# Substitutions in a minibinder designed against RsfS

The target is ribosomal silencing factor RsfS from Actinomycetota.

Target sequence: MGNSGSRSLASALSRHAGVTRGLTLKPETSAAPLPTWPIPASTHQLLEAAVTGAAEKIGLNLTVLYCGELIDAFDALVVVSGRNDRQVRAIAEEIERLVQIQGRKPLREEGWSDGRWVALDYGDVIVHVFDEEAREYYDLEHLWSAAPIYRP

Starting binder sequence: MSDFLTVARGLYAAAYADSGSPGLVFRLLEEDDDSMTVEAKSPSGVTRIARAERVDDDTYLARIENSDRLYRIERNGDITEIDRDEYDRLR

A model of the two together, with the target as the first chain:
């Protein structure tokens, strides 16, 4: 079991929902781990890389939406914010880099040139990186409000 | 708002399955008892307007402005591209 906290998501086989030591505050694990079931292991591993990459670039309000029971086209959405176009690109680039280490490339990418909203489509997971203003305006999470969510 | 979510999720699934971008966000522009107008926007800045009409408790027919594409959207999540003859028959 790897160190938990905003950076250390170690295992696709995490089966507990709580913290191992209740009251360890910072920068330790007090958030529930990423769910590993009922999604495929490769999808879970991609989600771990995306969460790690967003955290490495100080992504804001990182949220994972498990949409598989609402739509067949994909299993999960990752939504995260940057403060400006440079941070939006930096977050998306780090996520793409970490996911590529796992041997995966996006099927499609959009929004790089404007830097207000970058989307990385991996098929099973779609990553959305917004600047804060665009995230509020589009309110993407509302469409998927019935989905289980994870926020580290 | 569940009718909006049904229509929007169906349109998202259709765009994902087709050559459209899966990076879409949706806004409800107008809603009447049996119809709605929905805006779809992509990260590339493309905006499309969809109009959907409810034809029974569980079924919507949707069309995209400036497009010949027509869809039947079911409350259970099913979406099917349909031709004009079926669209006209179901209306």
């Amino acid at each position: 079991m790897g160190n938990s906290g905003s950076r250390s998501l170690a295992s696709a086989l995490s089966r507990h929902a709580g913290v191992t030591r209740g009251l360890t505050l910072k920068p330790e694990t007090s958030a529930a781990p990423l769910p590993t079931w009922p999604i495929p292991a490769s999808t879970h591993q991609l989600l771990e890389a995306a969460v790690t990459g967003a955290a490495e670039k100080i992504g804001l309000n990182l949220t994972v939406l498990y949409c598989g029971e609402l739509i067949d086209a994909f299993d999960a959405l990752v939504v995260v914010s940057g403060r400006n176009d440079r941070q939006v690109r930096a977050i998306a680039e780090e996520i793409e880099r970490l996911v590529q280490i796992q041997g995966r490339k996006p099927l499609r990418e959009e929004g790089w040139s404007d830097g207000r909203w970058v989307a990385l489509d991996y098929g099973d997971v779609i990553v959305h990186v917004f600047d804060e203003e665009a995230r509020e305006y589009y309110d993407l999470e509302h469409l998927w409000s019935a989905a289980p969510i994870y926020r580290p | 708002m569940s009718d909006f979510l049904t229509v929007a999720r169906g349109l998202y699934a259709a765009a994902y399955a087709d050559s459209g971008s899966p990076g879409l966000v949706f806004r409800l522009l107008e809603e009447d008892d049996d119809s709605m107008t929905v805006e779809a926007k992509s990260p590339s800045g493309v905006t499309r307007i969809a109009r959907a009409e409810r034809v029974d408790d569980d079924t919507y027919l949707a069309r995209i402005e400036n497009s010949d594409r027509l869809y039947r959207i079911e409350r259970n999540g099913d979406i099917t591209e349909i031709d004009r003859d079926e669209y006209d028959r179901l209306r």

All structures and outcomes described here are computed rather than measured, and real binding may differ.

## Step 1: Y12W

Y12W, in the binder's first helix, leaves predicted binding about the same. Tryptophan keeps the tyrosine's contacts with target Ile71, Phe74 and Trp144 and adds Leu143. However, the binder shifts and its Ala13 leaves target Ile71, which may offset the addition. The starting design remains the current lead.

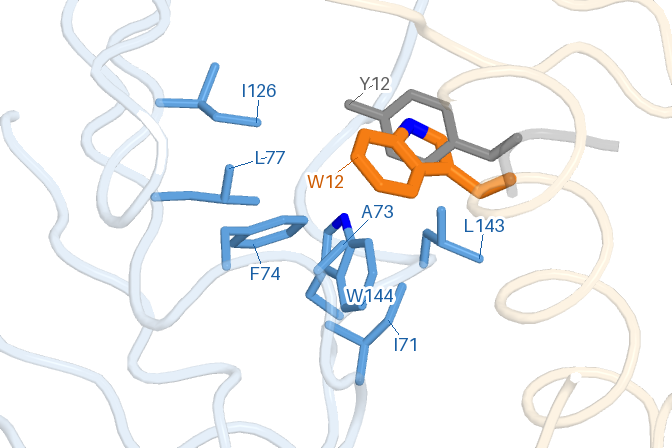
Y12W, with the old side chain in gray, the new one in orange and target residues, including Ile71, Phe74, Leu143 and Trp144, in blue. Dashes in these pictures mark polar contacts in a single prediction; some don't hold up in repeat predictions, and the text doesn't count them.

## Step 2: F26S and K41M

Together, F26S in the first strand and K41M in the second are expected to enhance affinity. Binder Ser26 largely gives up the phenylalanine's contact with target Leu143, while Met41 rests against target Tyr138, which lysine only grazed. Binder Val25 also gains target His128. A flexible, nonpolar methionine plausibly suits the tyrosine ring, but this step cannot separate the two substitutions. Both are carried forward.

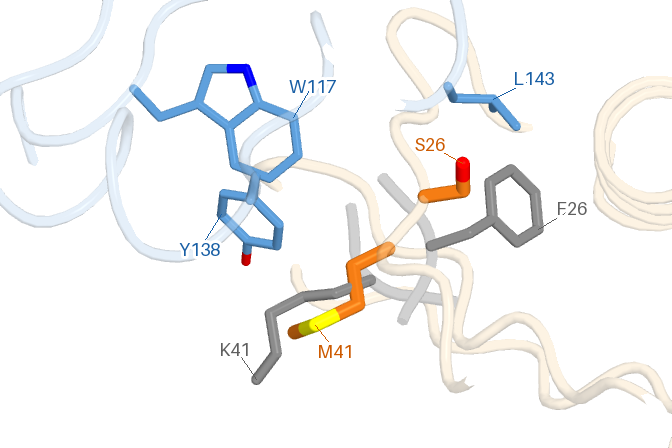
F26S and K41M beside target Trp117, Tyr138 and Leu143.

## Step 3: R9V

Computed binding goes down with R9V in the first helix. Binder Arg9 lies along target Leu70, Leu143 and Trp144 and hydrogen-bonds to the Leu143 backbone, whereas valine retains only Trp144. Binder Leu5 and Tyr16 also lose target His142 and Ile126, respectively. Arginine probably serves through both its long aliphatic stem and its polar tip, and it is retained.

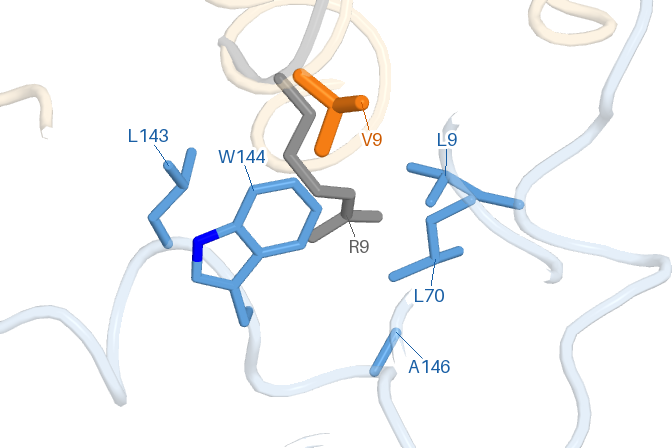
R9V with target Leu70, Leu143 and Trp144.

## Step 4: V25A

V25A, in the first strand, is predicted to strengthen binding. Alanine keeps target Trp117 and Tyr138 but gives up His128 and Leu140. The binder moves, and its Ser21 loses a hydrogen bond to target Glu110. These losses do not explain the gain, although a smaller side chain may let the strand settle more comfortably. This variant becomes the current lead.

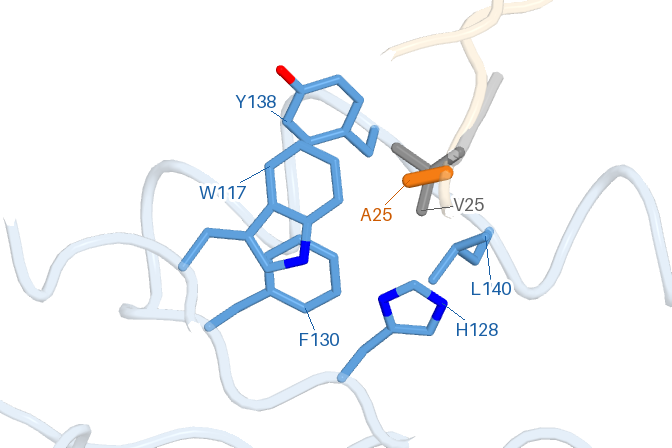
V25A among target Trp117, His128, Tyr138 and Leu140.

## Step 5: L24R and S26Q

Combining L24R, in the loop before the first strand, with S26Q is expected to reduce affinity greatly. In the current lead, binder Leu24 only brushes target His128, and binder Ser26 only brushes target Tyr138, Leu140 and Leu143. The variant cannot be placed reliably, so its contacts are unknown. Long polar side chains may be hard to accommodate near this largely hydrophobic surface. Neither substitution is kept.

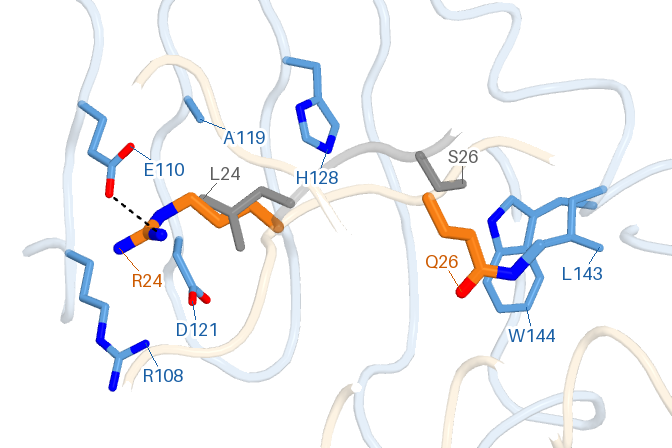
L24R and S26Q, shown with target Arg108, Glu110, His128 and Leu143.

## Step 6: S26F

S26F, which restores the starting residue, is computed to be favorable. Phenylalanine makes only marginal contact with target Tyr138, so direct packing does not account for the result. The binder repositions, and its Ala13, Arg27 and Ser42 lose interactions with target Ile71, Tyr138 and Glu110, respectively. Phe26 joins the current lead. The result hints that F26S was not the helpful part of step 2, though the background has since changed.

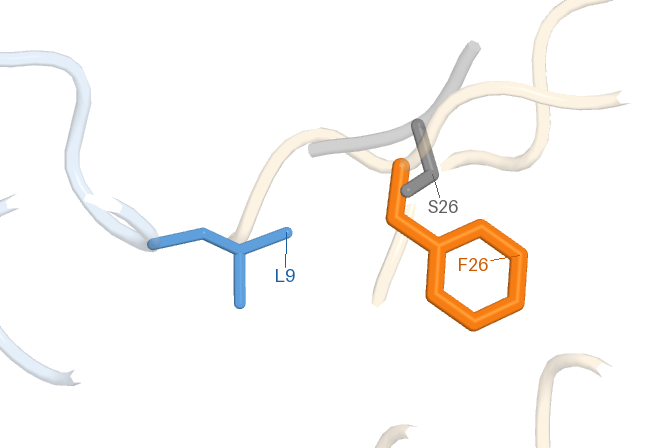
S26F with target Leu9, the previous binder superimposed on the new pose.

## Step 7: L5T

Predicted affinity hardly changes with L5T, early in the first helix. Leucine lightly touches target His142 and Leu143, and threonine skims only the latter. Binder Ala8 gains target Leu143, while the backbone of binder Gly20 loses its hydrogen bond to target Arg108. The position appears peripheral, and Leu5 stays.

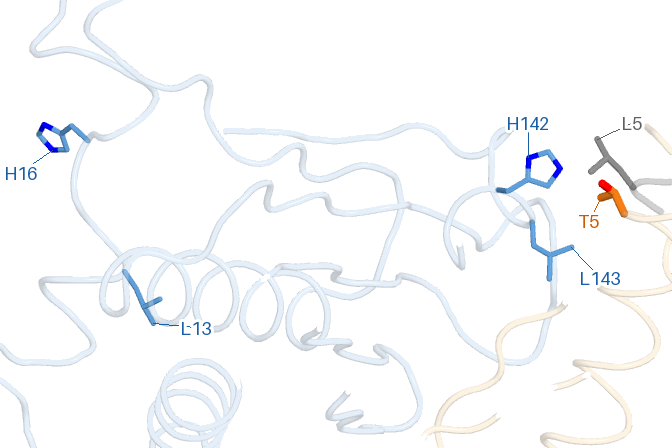
L5T near target His142 and Leu143.

## Step 8: P22K

The loop substitution P22K is computed to be roughly neutral. Proline sits against target Arg108, Glu109, Glu110 and Ala119. Lysine instead reaches target Ala73, Asp121 and Ile126, hydrogen-bonding to the backbones of Ala73 and Gly123. Binder Ser42 gains a hydrogen bond to target Glu110, and binder Pro43 meets target Ala119. One set of interactions seems to replace another of similar value, and Pro22 is retained.

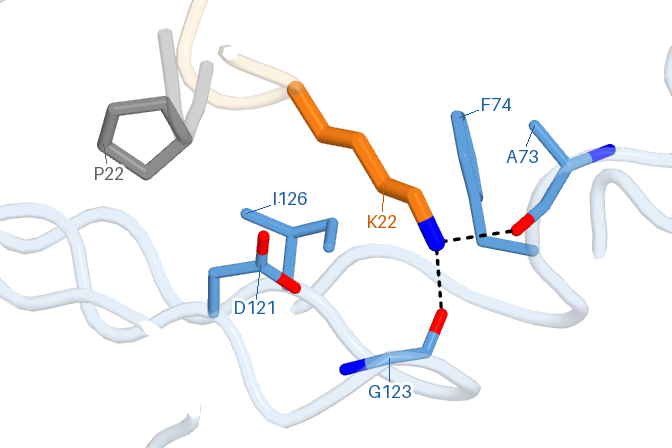
P22K with target Ala73, Asp121, Gly123 and Ile126, the previous binder overlaid on the new pose.

## Step 9: A25I

A25I is predicted to weaken binding sharply. Isoleucine adds target Phe130 and Leu140 to the alanine's contacts with Trp117 and Tyr138, and binder Ala13 regains target Ile71 as the pose changes. As in step 4, more contact is not better here, perhaps because bulk displaces the strand from its preferred position. The current lead keeps Ala25.

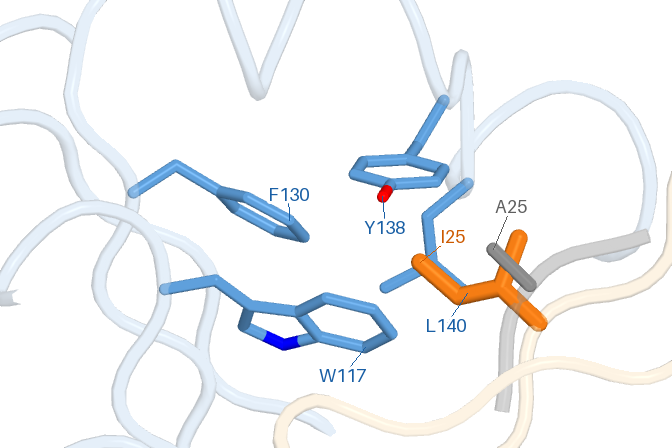
A25I among target Trp117, Phe130, Tyr138 and Leu140.

## Step 10: M1E

At the binder's N-terminus, M1E has no appreciable effect on computed binding. Neither residue makes a persistent contact with the target, which fits the indifference to a new charge. The substitution is not adopted.

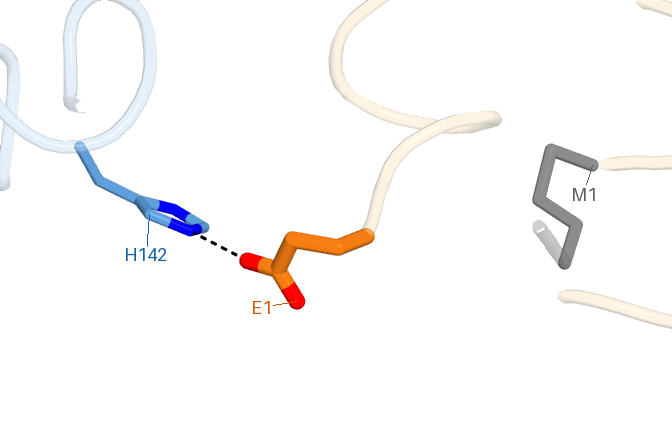
M1E and target His142, with the previous binder superimposed on the new pose.

## Step 11: A25D and S42E

Computed binding goes down steeply when A25D is paired with S42E in the second strand. In the current lead, binder Ala25 rests on target Trp117 and Tyr138, and binder Ser42 lies at the edge of target Glu110 and Trp117. No dependable arrangement emerges for the variant. Burying aspartate against aromatic rings and bringing glutamate near target Glu110 could each be costly, but their effects are not separated. Both are discarded.

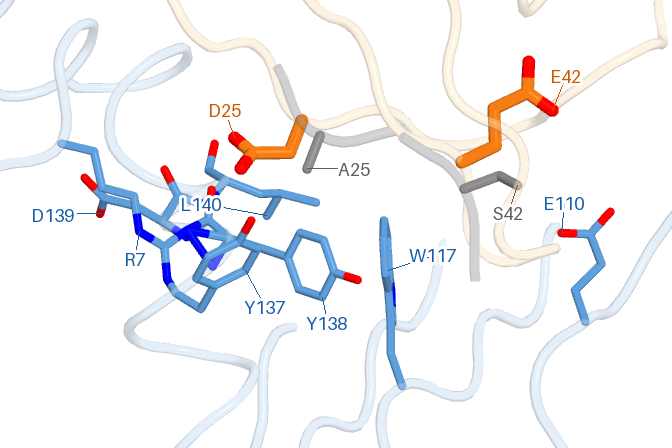
A25D and S42E overlaid on the earlier design's pose, with target Glu110, Trp117, Tyr138 and Leu140.

## Step 12: Y12W

Applied to the current lead, Y12W is expected to enhance affinity. Binder Tyr12 already contacts target Ile71, Phe74, Leu143 and Trp144, and the larger indole keeps all of these while extending to Ile126. Unlike in step 1, the binder holds its position and loses nothing elsewhere. The intervening substitutions may have seated the helix so that tryptophan can fill this hydrophobic pocket. Trp12 is carried forward.

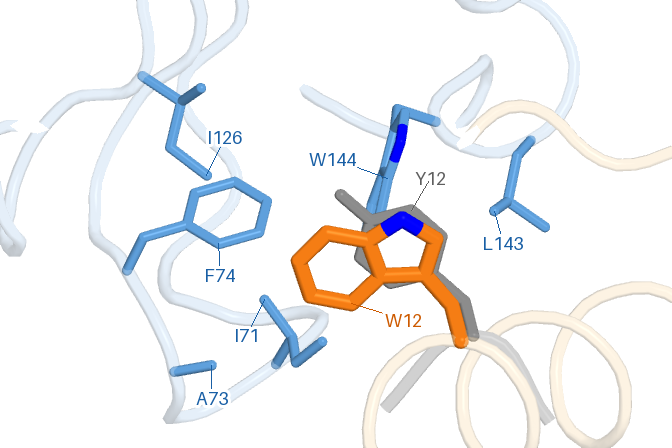
Y12W surrounded by target Ile71, Phe74, Ile126, Leu143 and Trp144.

## Step 13: L5F and P43I

L5F together with P43I, in the loop after the second strand, is computed to be unfavorable. Binder Phe5 only grazes target His142 and Leu143, whereas leucine sits against Leu143 in the current lead. Binder Ile43 preserves the proline's contacts with target Glu110 and Trp117, but the pose moves. Target Glu110 trades a hydrogen bond with binder Ser44 for one with the binder's Gly23 backbone, and binder Pro22 loses target Glu109. Either substitution could be responsible, and neither is kept.

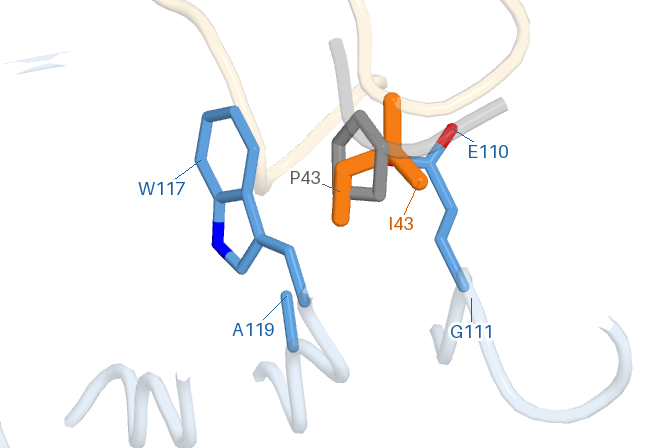
P43I beside target Glu110, Gly111, Trp117 and Ala119.

## Step 14: L24F

L24F is expected to reduce affinity substantially. Both side chains make only glancing contact with target Trp117 and Leu140, and binder Phe26 even gains target Leu143. The contacts do not explain the loss, although the ring might disturb the binder's own loop. Leu24 stays.

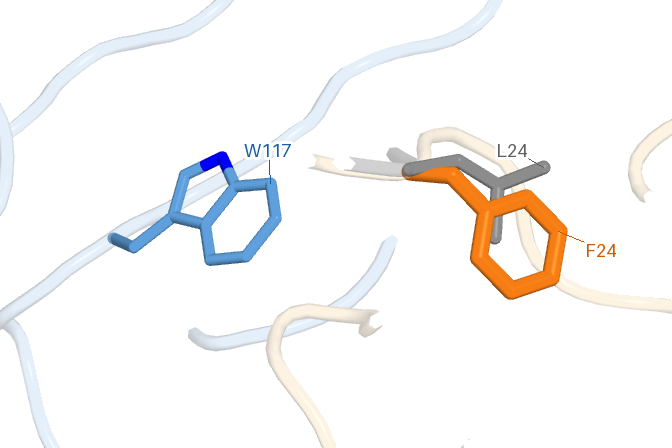
L24F near target Trp117.

## Step 15: M41W

With M41W, computed binding drops markedly. Tryptophan lies against target Tyr138, as methionine does, and binder Arg27 gains target Tyr137. No lost contact accounts for the result, but a bulky, rigid indole may fit less well than an adaptable methionine. The current lead is unchanged.

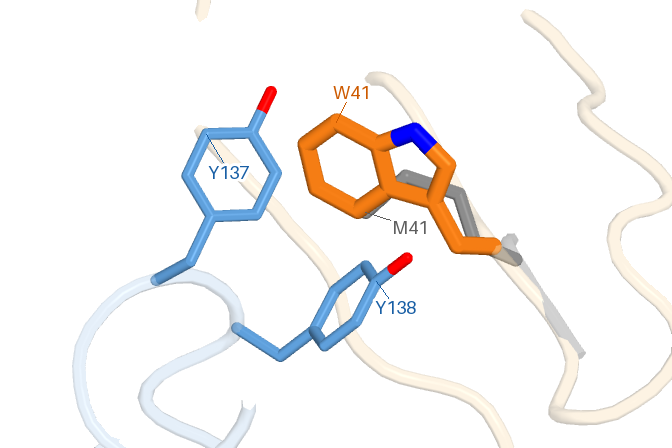
M41W next to target Tyr137 and Tyr138.

## Step 16: P43V

P43V is predicted to weaken binding. Valine still meets target Glu110 and Trp117, yet the rearrangement of step 13 recurs: target Glu110 switches from binder Ser44 to the binder's Gly23 backbone, and binder Pro22 loses target Glu109. Binder Asp78 also comes close to the like-charged target Asp72. The recurrence suggests that proline's constrained backbone helps organize the loops, and Pro43 is retained.

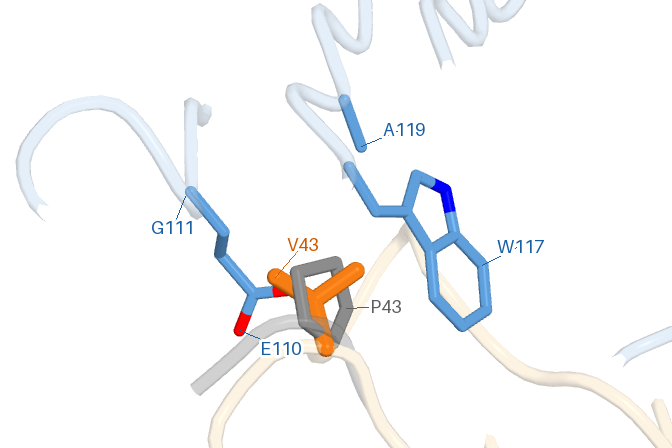
P43V with target Glu110, Gly111, Trp117 and Ala119.

## Step 17: Y16F and A25T

The combination of Y16F, in the first helix, and A25T is computed to be strongly unfavorable. Binder Tyr16 touches target Ala73 and hydrogen-bonds to Asp121, whereas phenylalanine, lacking the hydroxyl, lies against target Arg108. Binder Thr25 adds target Leu140. As the binder shifts, its Trp12 loses target Leu143 and its Pro22 loses target Glu109, though its Arg27 gains a hydrogen bond to target Tyr137. The missing hydroxyl, the added bulk at position 25 or both may be responsible. Neither substitution is adopted.

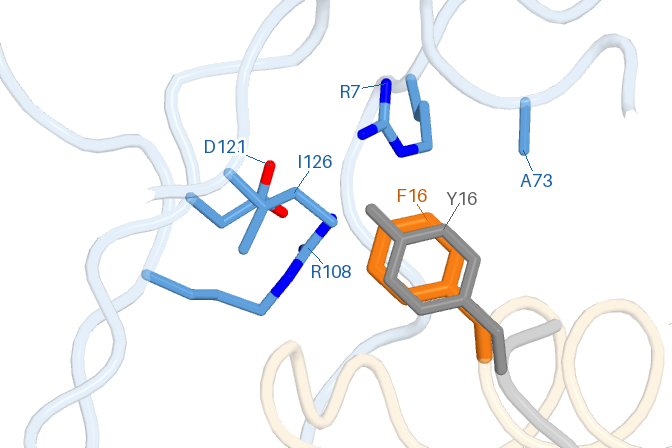
Y16F among target Ala73, Arg108, Asp121 and Ile126.

## Step 18: A25V

Restoring the starting valine through A25V is expected to reduce affinity. Valine keeps target Trp117 and Tyr138 and adds Leu140, but the binder moves and its Pro22 loses target Glu109. This mirrors step 4, and the milder penalty than with isoleucine is consistent with limited room. Ala25 is kept.

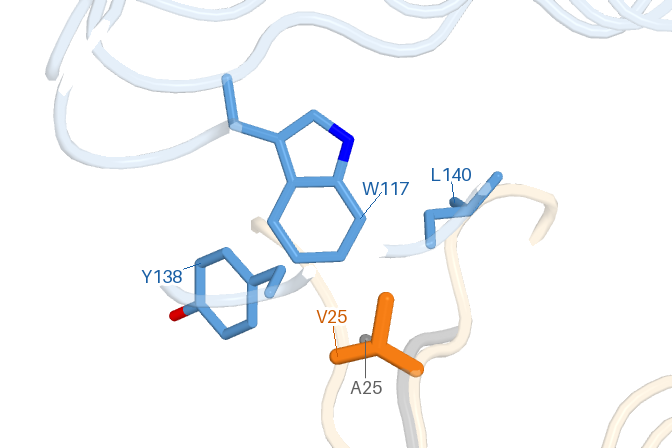
A25V with target Trp117, Tyr138 and Leu140, the previous binder overlaid on the new pose.

## The final design

The best design overall is the lead from step 12, which differs from the start by Y12W, V25A and K41M. Its predicted binding is far stronger than that of the starting design, and its interface is modelled with confidence.

Final binder sequence: MSDFLTVARGLWAAAYADSGSPGLAFRLLEEDDDSMTVEAMSPSGVTRIARAERVDDDTYLARIENSDRLYRIERNGDITEIDRDEYDRLR

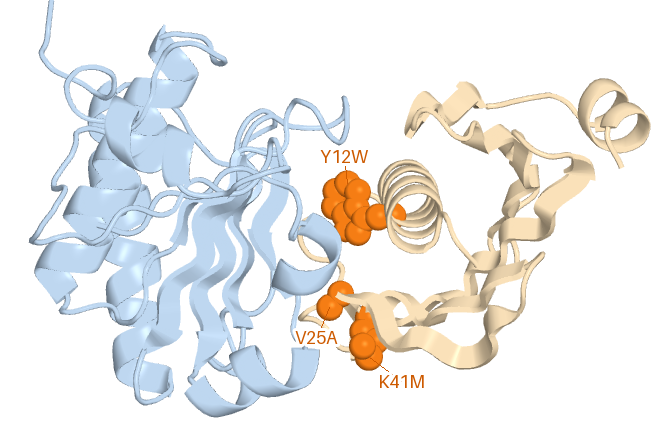
The final complex, with the target in pale blue, the binder in pale orange and the side chains changed by Y12W, V25A and K41M as orange spheres.

## What the predictions favor

Along the binder's first helix, the predictions favor large side chains covering the hydrophobic patch of target Leu70, Ile71, Phe74, Ile126, Leu143 and Trp144. Binder Arg9 supplies length and a hydrogen bond to the target backbone, and Trp12 supplies a broad aromatic face, although its advantage depends on the rest of the design. Binder Tyr16 hydrogen-bonds to target Asp121, a contribution not tested alone.

Opposite target Trp117 and Tyr138, fit appears to matter more than size, with a small alanine preferred at binder position 25 and a flexible methionine at 41. In the binder's loops, Pro22 and Pro43 rest against the target strands, Ser21 and Ser44 hydrogen-bond to target Glu110, and the Gly20 backbone engages target Arg108. The binder tolerates glutamate at position 1, threonine at 5 and lysine at 22.

The predictions disfavor valine at binder position 9, larger side chains at 25, phenylalanine at 24, tryptophan at 41 and a branched residue in place of Pro43. Charges at 24, 25 and 42 also warrant caution, though they appear only in paired substitutions. Against this target, additional contacts are not in themselves a sign of stronger predicted binding.